# Mutational analysis of a minibinder against a bacterial DUF6883 domain-containing protein

Target sequence: MKLGEIASRLVIDPRKLTEYALDSDNPLGRHKALVFEKRLGFSKTNATSLQRQIEALATSTEAVLQRTDQYGRHYRVDIEVSGAAGQQAVVRTGWTIAPGSDTAQFVTCYVVRNA

Starting sequence of the 64-residue minibinder: QLPFRKMMKAMFKAAKKLEKEGKIKIENVNPVAGKWDPKTQRATFIFEDENEKVYEATIKVKQQ

Here is the predicted structure of the unmutated complex.
Amino acid sequence: MKLGEIASRLVIDPRKLTEYALDSDNPLGRHKALVFEKRLGFSKTNATSLQRQIEALATSTEAVLQRTDQYGRHYRVDIEVSGAAGQQAVVRTGWTIAPGSDTAQFVTCYVVRNA
Amino acid sequence: QLPFRKMMKAMFKAAKKLEKEGKIKIENVNPVAGKWDPKTQRATFIFEDENEKVYEATIKVKQQ
């Protein structure tokens, strides 16, 4: 089942990219941010390019229900992303749909090794 | 309703708590959910490792 069939709207706070997933100065996420830069050439300075690809592809991509809890339904969506120089990697994106909501809220993303 | 920067600080503290307990290494997990409860002034975070194992931590967050 595709994410766009599960939620009618996607919301991505750009700070989740610029201040976490692509922020090599954030001690919680810096290791993931370094992988993004190494594998795909993304950093906080070109985060909009990554965000646009996620927005363009996530709704038509298979969403895997990871768990349901008091915070809602949590989905994983793995997207093939093109880097600034044509690199390719799979980026795992995480989404939460709160109880009673039709909106998927972006949580974070990272490059997966299995490709 | 915490400001974004306070939420990020709280999330880092929650991850450090789990690391000190020997449950995770910070570089190996990603946050997947977070909730702020203003009644108790506690934030709860859920982290996931590469094997989809889930870890939960709650910390007290002062509004000051």

The site on this DUF6883 domain-containing protein has two parts. One comprises the helical residues Arg15, Glu19, Tyr20, Leu28, His31 and Lys32, with Asn26 and Pro27 in a loop. The other includes the strand residues Gln66, Arg67, His74, Thr96, Val107 and Tyr110, with Tyr71 in another loop. The starting binder meets the first part mainly through its first helix and a loop, and the second through its strands.

Both the structures and the effects of mutations are inferred by computational prediction, not measured. Each mutant is made from, and compared with, the best sequence so far, termed the working design.

## F4K, E52K and E56M

The predicted effect of F4K, E52K and E56M is negative. Binder Phe4 originally lies against target Arg15 and Glu19, whereas the two glutamates only graze the target. The mutant cannot be placed reliably, so loss of the aromatic contact is a plausible but unconfirmed cause.

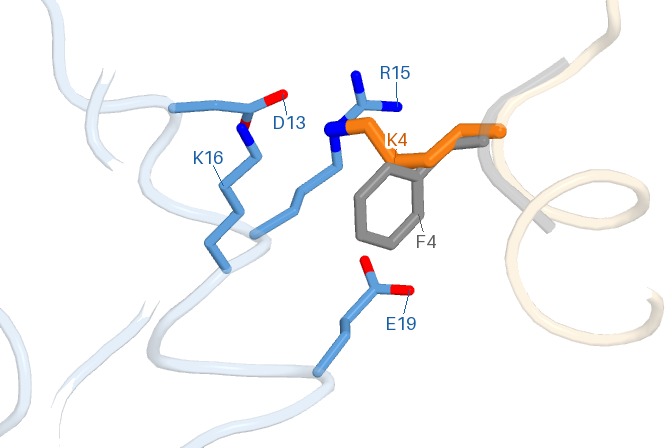
F4K overlaid on the earlier design's pose, with the old side chain in gray, the new one in orange, and target Asp13, Arg15, Lys16 and Glu19 in blue. These views use one predicted model apiece and draw its polar contacts as dashes; the text follows the consensus of the predictions, so the two can differ.

## F12M and E48K

Together, F12M and E48K leave the prediction essentially unchanged, and neither is kept. Methionine covers target Pro27 and Leu28 as phenylalanine does. Binder residue 48 exchanges a salt bridge with target Arg67 for a hydrogen bond to Gln66, while binder Val32 gains contact with target His74, perhaps compensating.

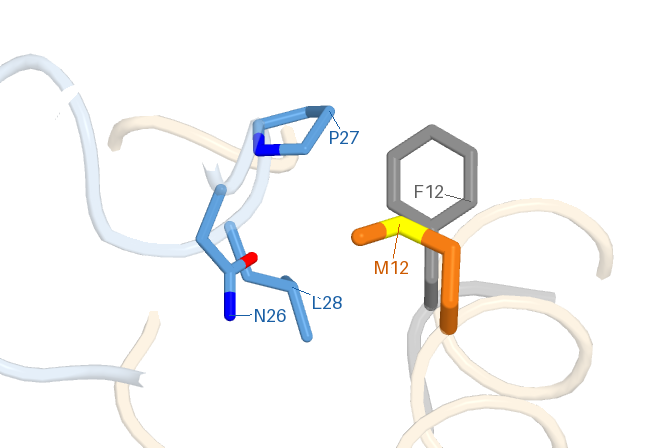
F12M beside target Asn26, Pro27 and Leu28.

## F4N, M11F and I46V

The mutant carrying F4N, M11F and I46V underperforms in silico. Three nonpolar contacts are altered at once: binder Phe4 with target Arg15 and Glu19, Met11 with target Tyr20 and Leu28, and Ile46 with target Tyr71. No dependable arrangement emerges, and the contributions cannot be separated.

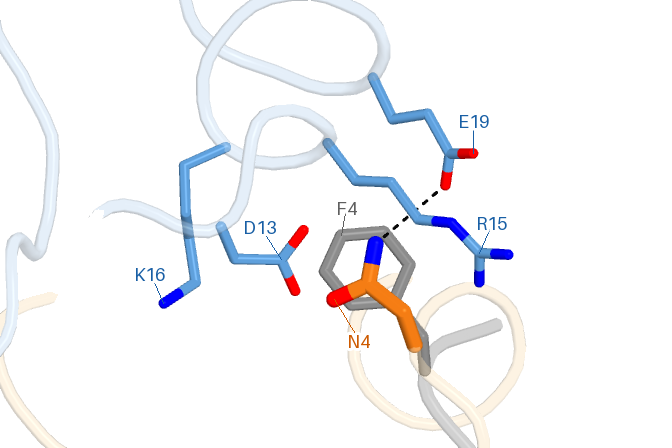
F4N with target Asp13, Arg15, Lys16 and Glu19.

## I26F and E56W

Combining I26F with E56W is about neutral by the score, so the working design stands. Binder Phe26 keeps the contact with target Leu28. Trp56 reaches target Arg67 and Asp69, where glutamate only skims Tyr71, and binder Thr44 gains a hydrogen bond to that tyrosine. The extra contact brings no evident advantage.

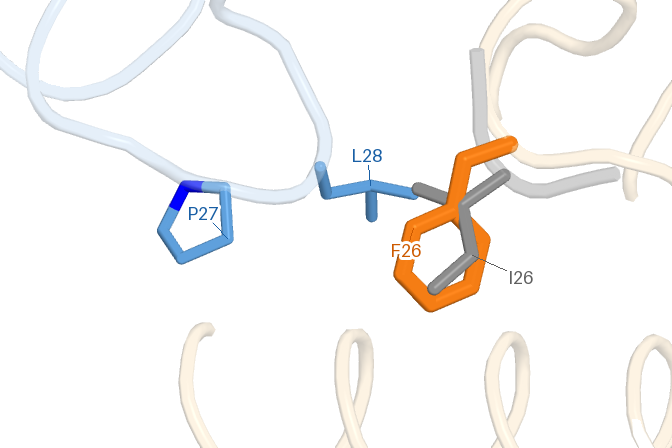
I26F next to target Pro27 and Leu28.

## P31G and E56D

P31G with E56D has no appreciable predicted effect and is not retained. Glycine only brushes target Tyr20, against which the proline rests, and Asp56 makes no lasting contact. The backbone hydrogen bond from binder Val29 to target Lys32 also disappears, suggesting that these interactions are dispensable here.

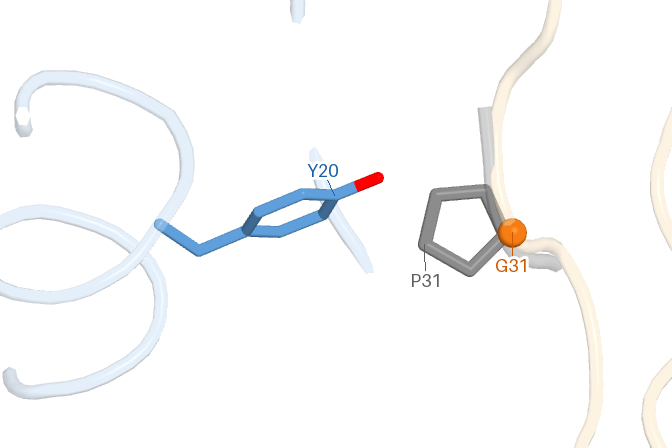
P31G near target Tyr20.

## A15K and E52R

A15K and E52R are predicted to destabilize the complex. Binder Ala15 lies at the edge of target Leu28, and Glu52 at the edge of target Gln66 and Arg76. New positive charges may suit neither a leucine nor an arginine neighbour, although the mutant's placement is too uncertain to show this.

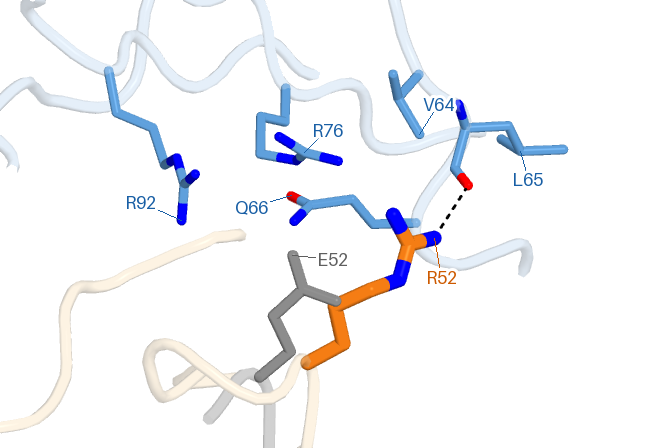
E52R with target Val64, Leu65, Gln66, Arg76 and Arg92.

## M8P and F12R

Introducing M8P and F12R gives a predicted loss. Binder Met8 normally contacts target Tyr20, and Phe12 covers target Pro27 and Leu28. The mutant has no well-defined binding mode. Proline, lacking an amide hydrogen, may disrupt the helix, while arginine brings charge to a nonpolar patch.

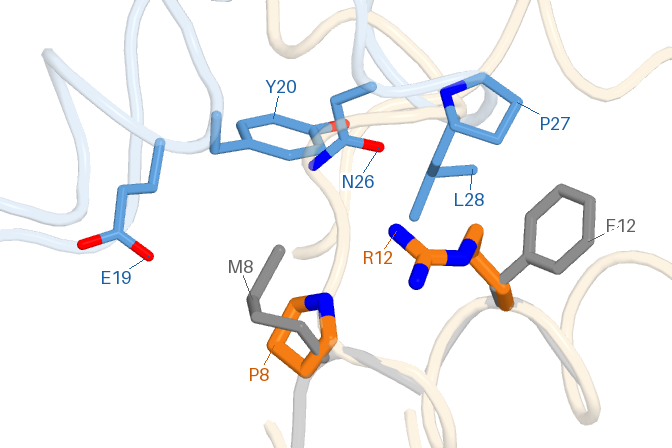
M8P and F12R overlaid on the earlier design's pose, with target Glu19, Tyr20, Asn26, Pro27 and Leu28.

## F12N and I26L

The F12N and I26L mutant outperforms the starting sequence in silico and becomes the working design. Binder residue 12 gives up packing against target Pro27 and Leu28 for a hydrogen bond to Asn26. The nonpolar patch nevertheless stays covered: binder Leu26 still meets Leu28, Ala15 joins it, and binder Lys16 settles against Pro27. Adding a polar interaction while preserving that cover may explain the gain, though neither mutation is tested alone.

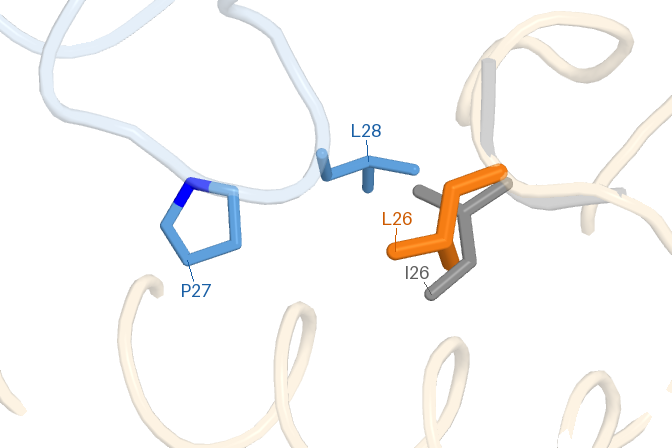
I26L beside target Pro27 and Leu28.

## F47W and E52K

With F47W and E52K, the mutant is inferior by the score. Either aromatic residue at binder position 47 makes only glancing contact with target Leu28. Lys52, replacing a glutamate at the fringe of target Gln66, lies close to target Arg92, making charge repulsion the likelier explanation.

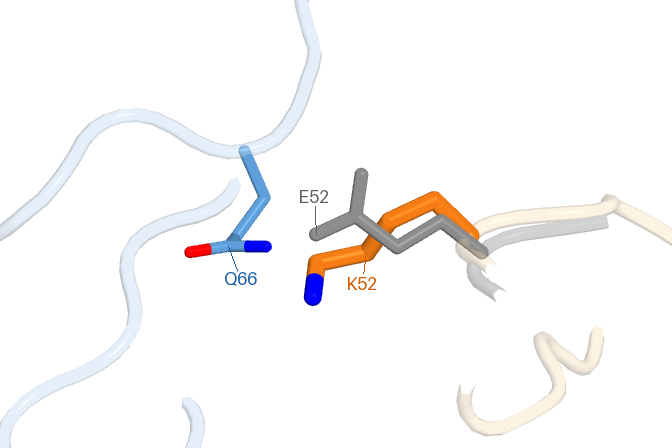
E52K near target Gln66.

## N30P and K35F

The predicted effect of N30P and K35F is strongly negative. In the working design's first strand, Asn30 lies against target Lys32 and Tyr110, and Lys35 against target Tyr71. The mutant cannot be positioned with confidence. Proline may distort the strand as well as removing the asparagine's contacts, but a contribution from Phe35 cannot be excluded.

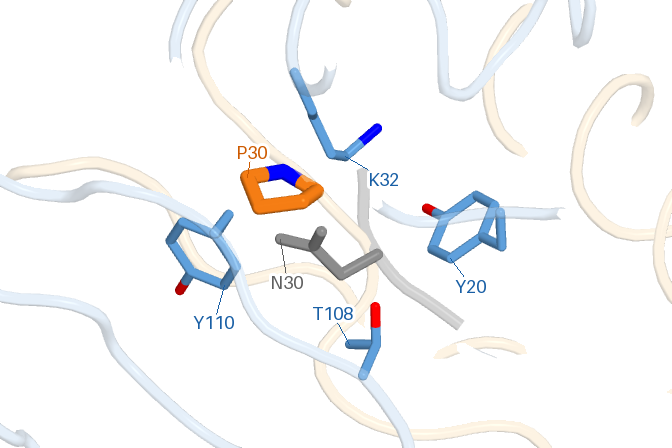
N30P among target Tyr20, Lys32, Thr108 and Tyr110.

## F4R and E27G

F4R and E27G produce a large predicted loss. Binder Phe4 spans target Arg15, Lys16 and Glu19, while Glu27 rests on target His31. Arginine could be repelled by the two basic residues, and glycine could loosen the loop, but there is no trustworthy model of the mutant complex to confirm either.

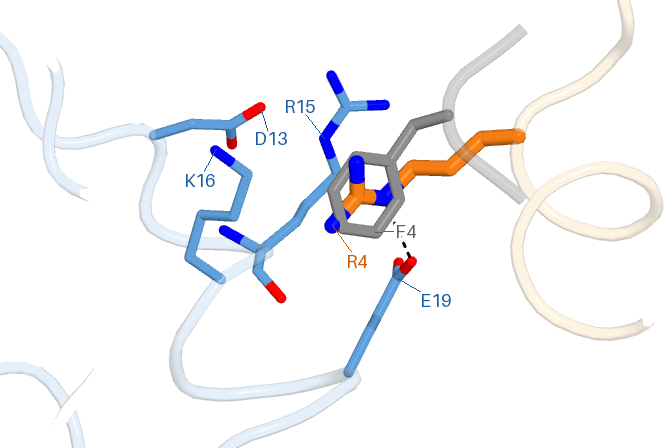
F4R with target Asp13, Arg15, Lys16 and Glu19.

## M11Y, P31L and E48D

The combination of M11Y, P31L and E48D underperforms in silico. Binder Tyr11 retains contact with target Tyr20 and Leu28 and adds a hydrogen bond to the former. Residue 31 moves from target Tyr20 and Thr108 to Val107, and residue 48 trades its salt bridge with target Arg67 for a hydrogen bond to Gln66. Binder Asn12 also loses its bond to target Asn26, one of several losses that may outweigh the new contacts.

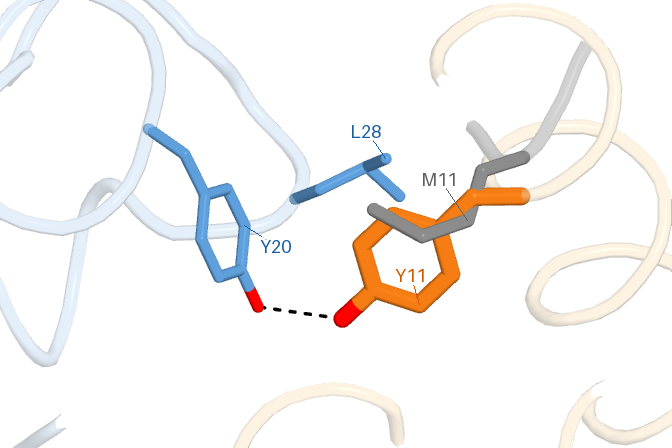
M11Y beside target Tyr20 and Leu28.

## L26F and P31R

L26F and P31R are predicted to destabilize the complex greatly. Binder Phe26 keeps target Leu28 and adds Pro27. Arg31 leaves target Tyr20 and forms hydrogen bonds with Gln66 and the Trp95 backbone, but approaches the target's positively charged Arg67. Since Phe26 is tolerated in an earlier mutant, the new arginine is the more probable cause.

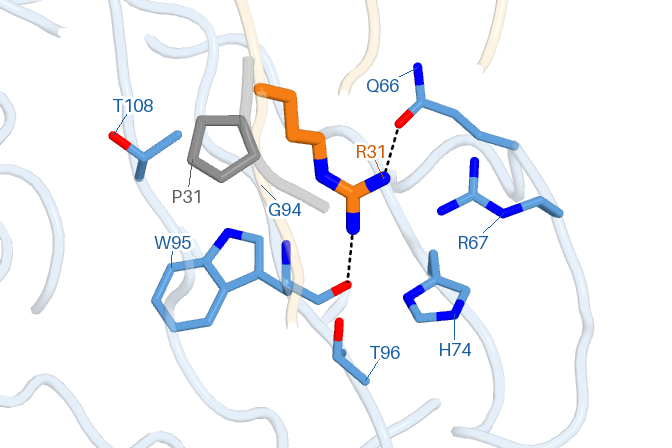
P31R among target residues including Gln66, Arg67, Trp95 and Thr108.

## F4E and M8Y

The mutant with F4E and M8Y is far inferior by the score, and its position on the target is unresolved. Glutamate might be expected to complement target Arg15 and Lys16, but it lacks the broad face that binder Phe4 offers them. Tyrosine may also fit against target Tyr20 less readily than the flexible Met8.

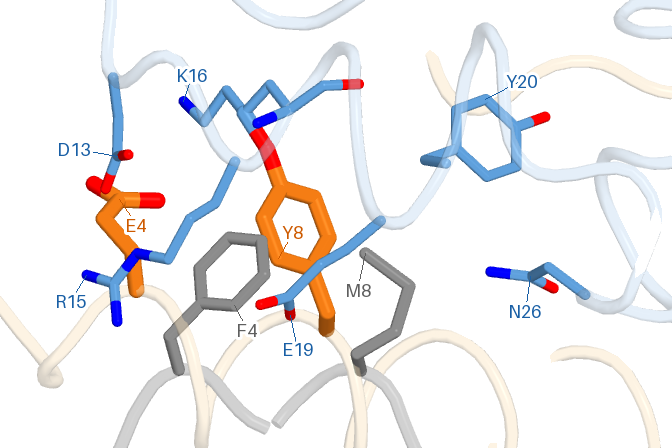
F4E and M8Y with target residues including Arg15, Lys16, Glu19 and Tyr20.

## P31L, K35Y and K60P

P31L, K35Y and K60P yield a predicted gain, and all three enter the working design. Binder residue 31 leaves target Tyr20 and Thr108 for Val107, a natural aliphatic partner for leucine. Tyr35 replaces lysine against target Tyr71, pairing two aromatic rings, while residue 60 has no persistent target contact in either form.

Elsewhere, binder Asn12 gains contact with target Pro27 and a hydrogen bond to the Leu28 backbone, although binder Ala15 and Ala33 lose packing. Because P31L also occurs in an inferior mutant, the gain is attributable only to the combination.

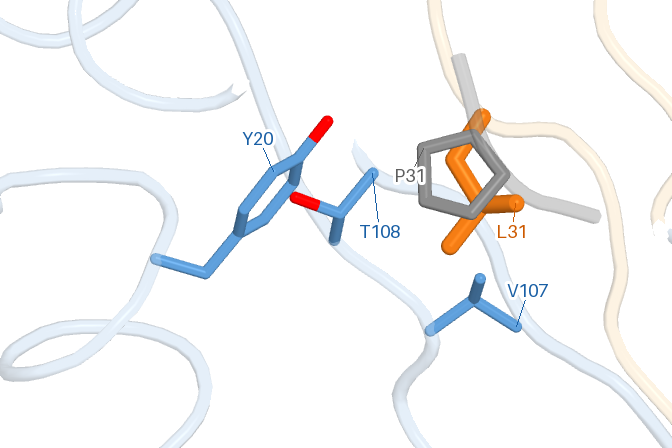
P31L with target Tyr20, Val107 and Thr108.

## R5K and N28K

R5K and N28K make no clear difference in silico and are not carried forward. Lysine preserves the salt bridge from binder Arg5 to target Glu19, as expected when charge is conserved. Binder residue 28 has no stable partner on the target before or after.

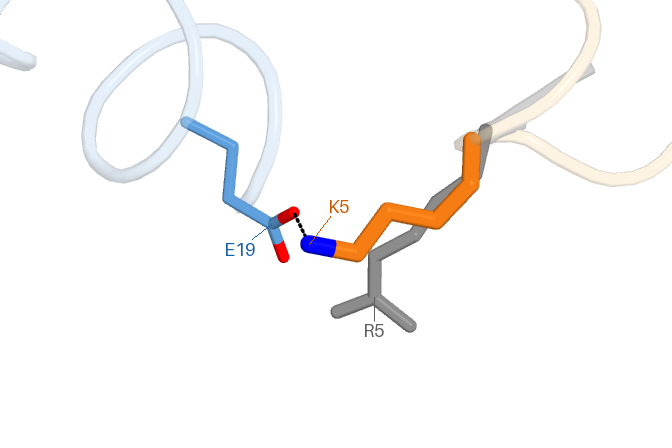
R5K beside target Glu19.

## N12S and E48Q

For N12S with E48Q, the predicted effect is negative. Binder Glu48 now donates its contact to target Gln66 as a hydrogen-bond acceptor, and glutamine keeps a hydrogen bond there. Ser12, however, merely grazes target Leu28, losing asparagine's bonds to Asn26 and the Leu28 backbone and its contact with Pro27. Binder Lys16 and Phe47 also lose packing on this patch. Serine is probably too short to sustain the network.

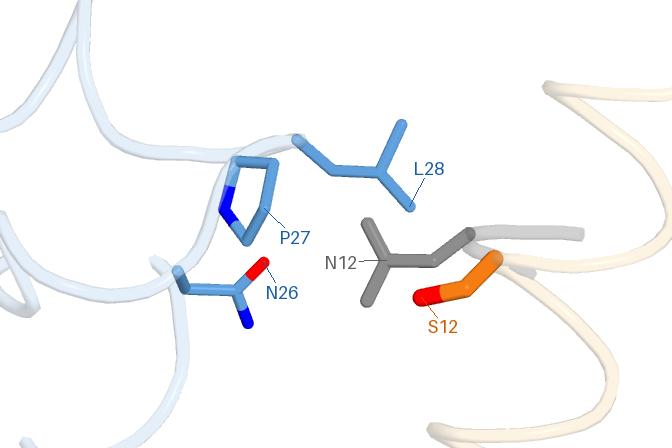
N12S with target Asn26, Pro27 and Leu28.

## A15N, V29Y and A33N

The A15N, V29Y and A33N mutant underperforms by a wide margin in silico. Binder residue 15 loses its faint contact with target Leu28, and the backbone hydrogen bond of residue 29 shifts from target Lys32 to His31. Asn33, replacing a marginally engaged alanine, bonds to target Thr96 and the Trp95 backbone. Meanwhile, binder Asn12 loses both hydrogen bonds and its contact with target Pro27, which may cost more than the additions provide.

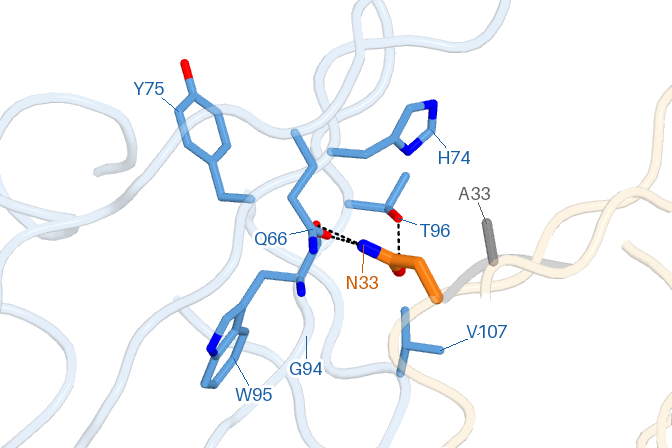
A33N among target residues including His74, Trp95, Thr96 and Val107.

## K16Q and Y55H

K16Q and Y55H are predicted to stabilize the complex, and both are retained. Their own contacts do not explain this: binder Gln16 touches target Pro27 less than lysine does, and residue 55 never steadily engages the target. The benefit may be indirect, since binder Asn30 gains a hydrogen bond to target Tyr110, Val32 meets target Gln66, and Glu56 forms a salt bridge with target Arg67.

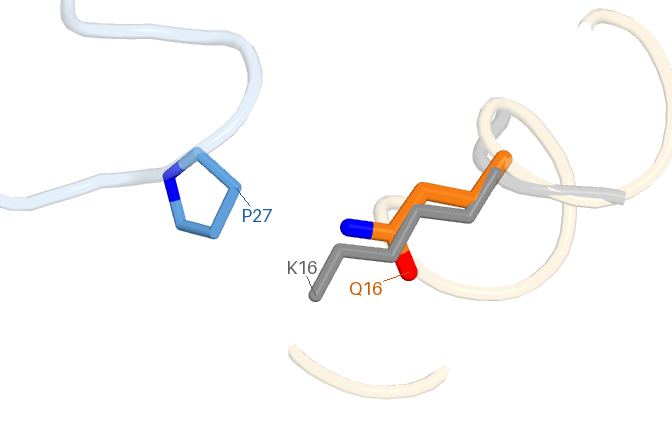
K16Q near target Pro27.

## F12N, K16Q, I26L, P31L, K35Y, Y55H and K60P together

The best design carries these seven mutations. It is far superior to the starting design by the score, and its interface is predicted with confidence.

Final sequence: QLPFRKMMKAMNKAAQKLEKEGKIKLENVNLVAGYWDPKTQRATFIFEDENEKVHEATIPVKQQ

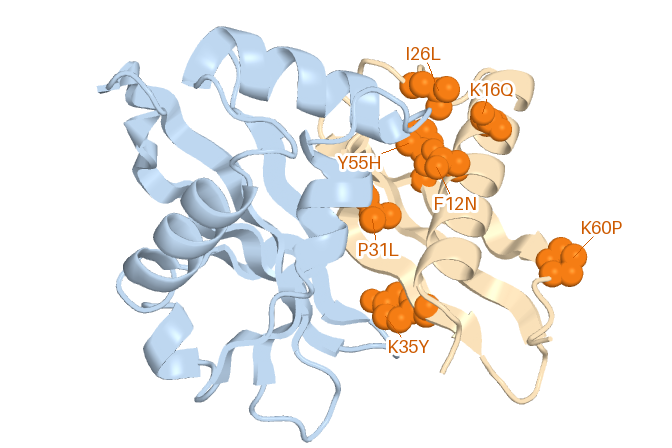
The final complex, with the target in pale blue, the binder in pale orange and the side chains that differ from the start as orange spheres.

## What the predictions favor

Because every mutant combines mutations, preferences at single positions remain inferences. Along the binder helix, the predictions favor phenylalanine at position 4 against target Arg15, Lys16 and Glu19, either arginine or lysine at 5 for Glu19, and flexible nonpolar methionines at 8 and 11 around target Tyr20. Asparagine suits position 12, where it bonds to target Asn26 and the Leu28 backbone, while the binder's hydrophobic Leu26 and Phe47 pack against that leucine.

In the binder's loop and strands, the favored design keeps Glu27 against target His31, the backbone bond from Val29 to target Lys32, and Asn30 bonded to Lys32 and Tyr110. Nonpolar residues at 31 to 33 cover target Val107, Gln66 and His74, and a tyrosine at 35 meets target Tyr71. Binder Ile46 and Glu56 engage target Arg67, and Glu48 bonds to target Gln66.

The predictions argue against polar or charged replacements for binder Phe4, proline at 8 or 30, positive charge at 31 or 52 near the target's arginines, and changes that break the Asn12 hydrogen bonds. New contacts alone are an unreliable guide, since several mutants gain hydrogen bonds yet are predicted to form less stable complexes.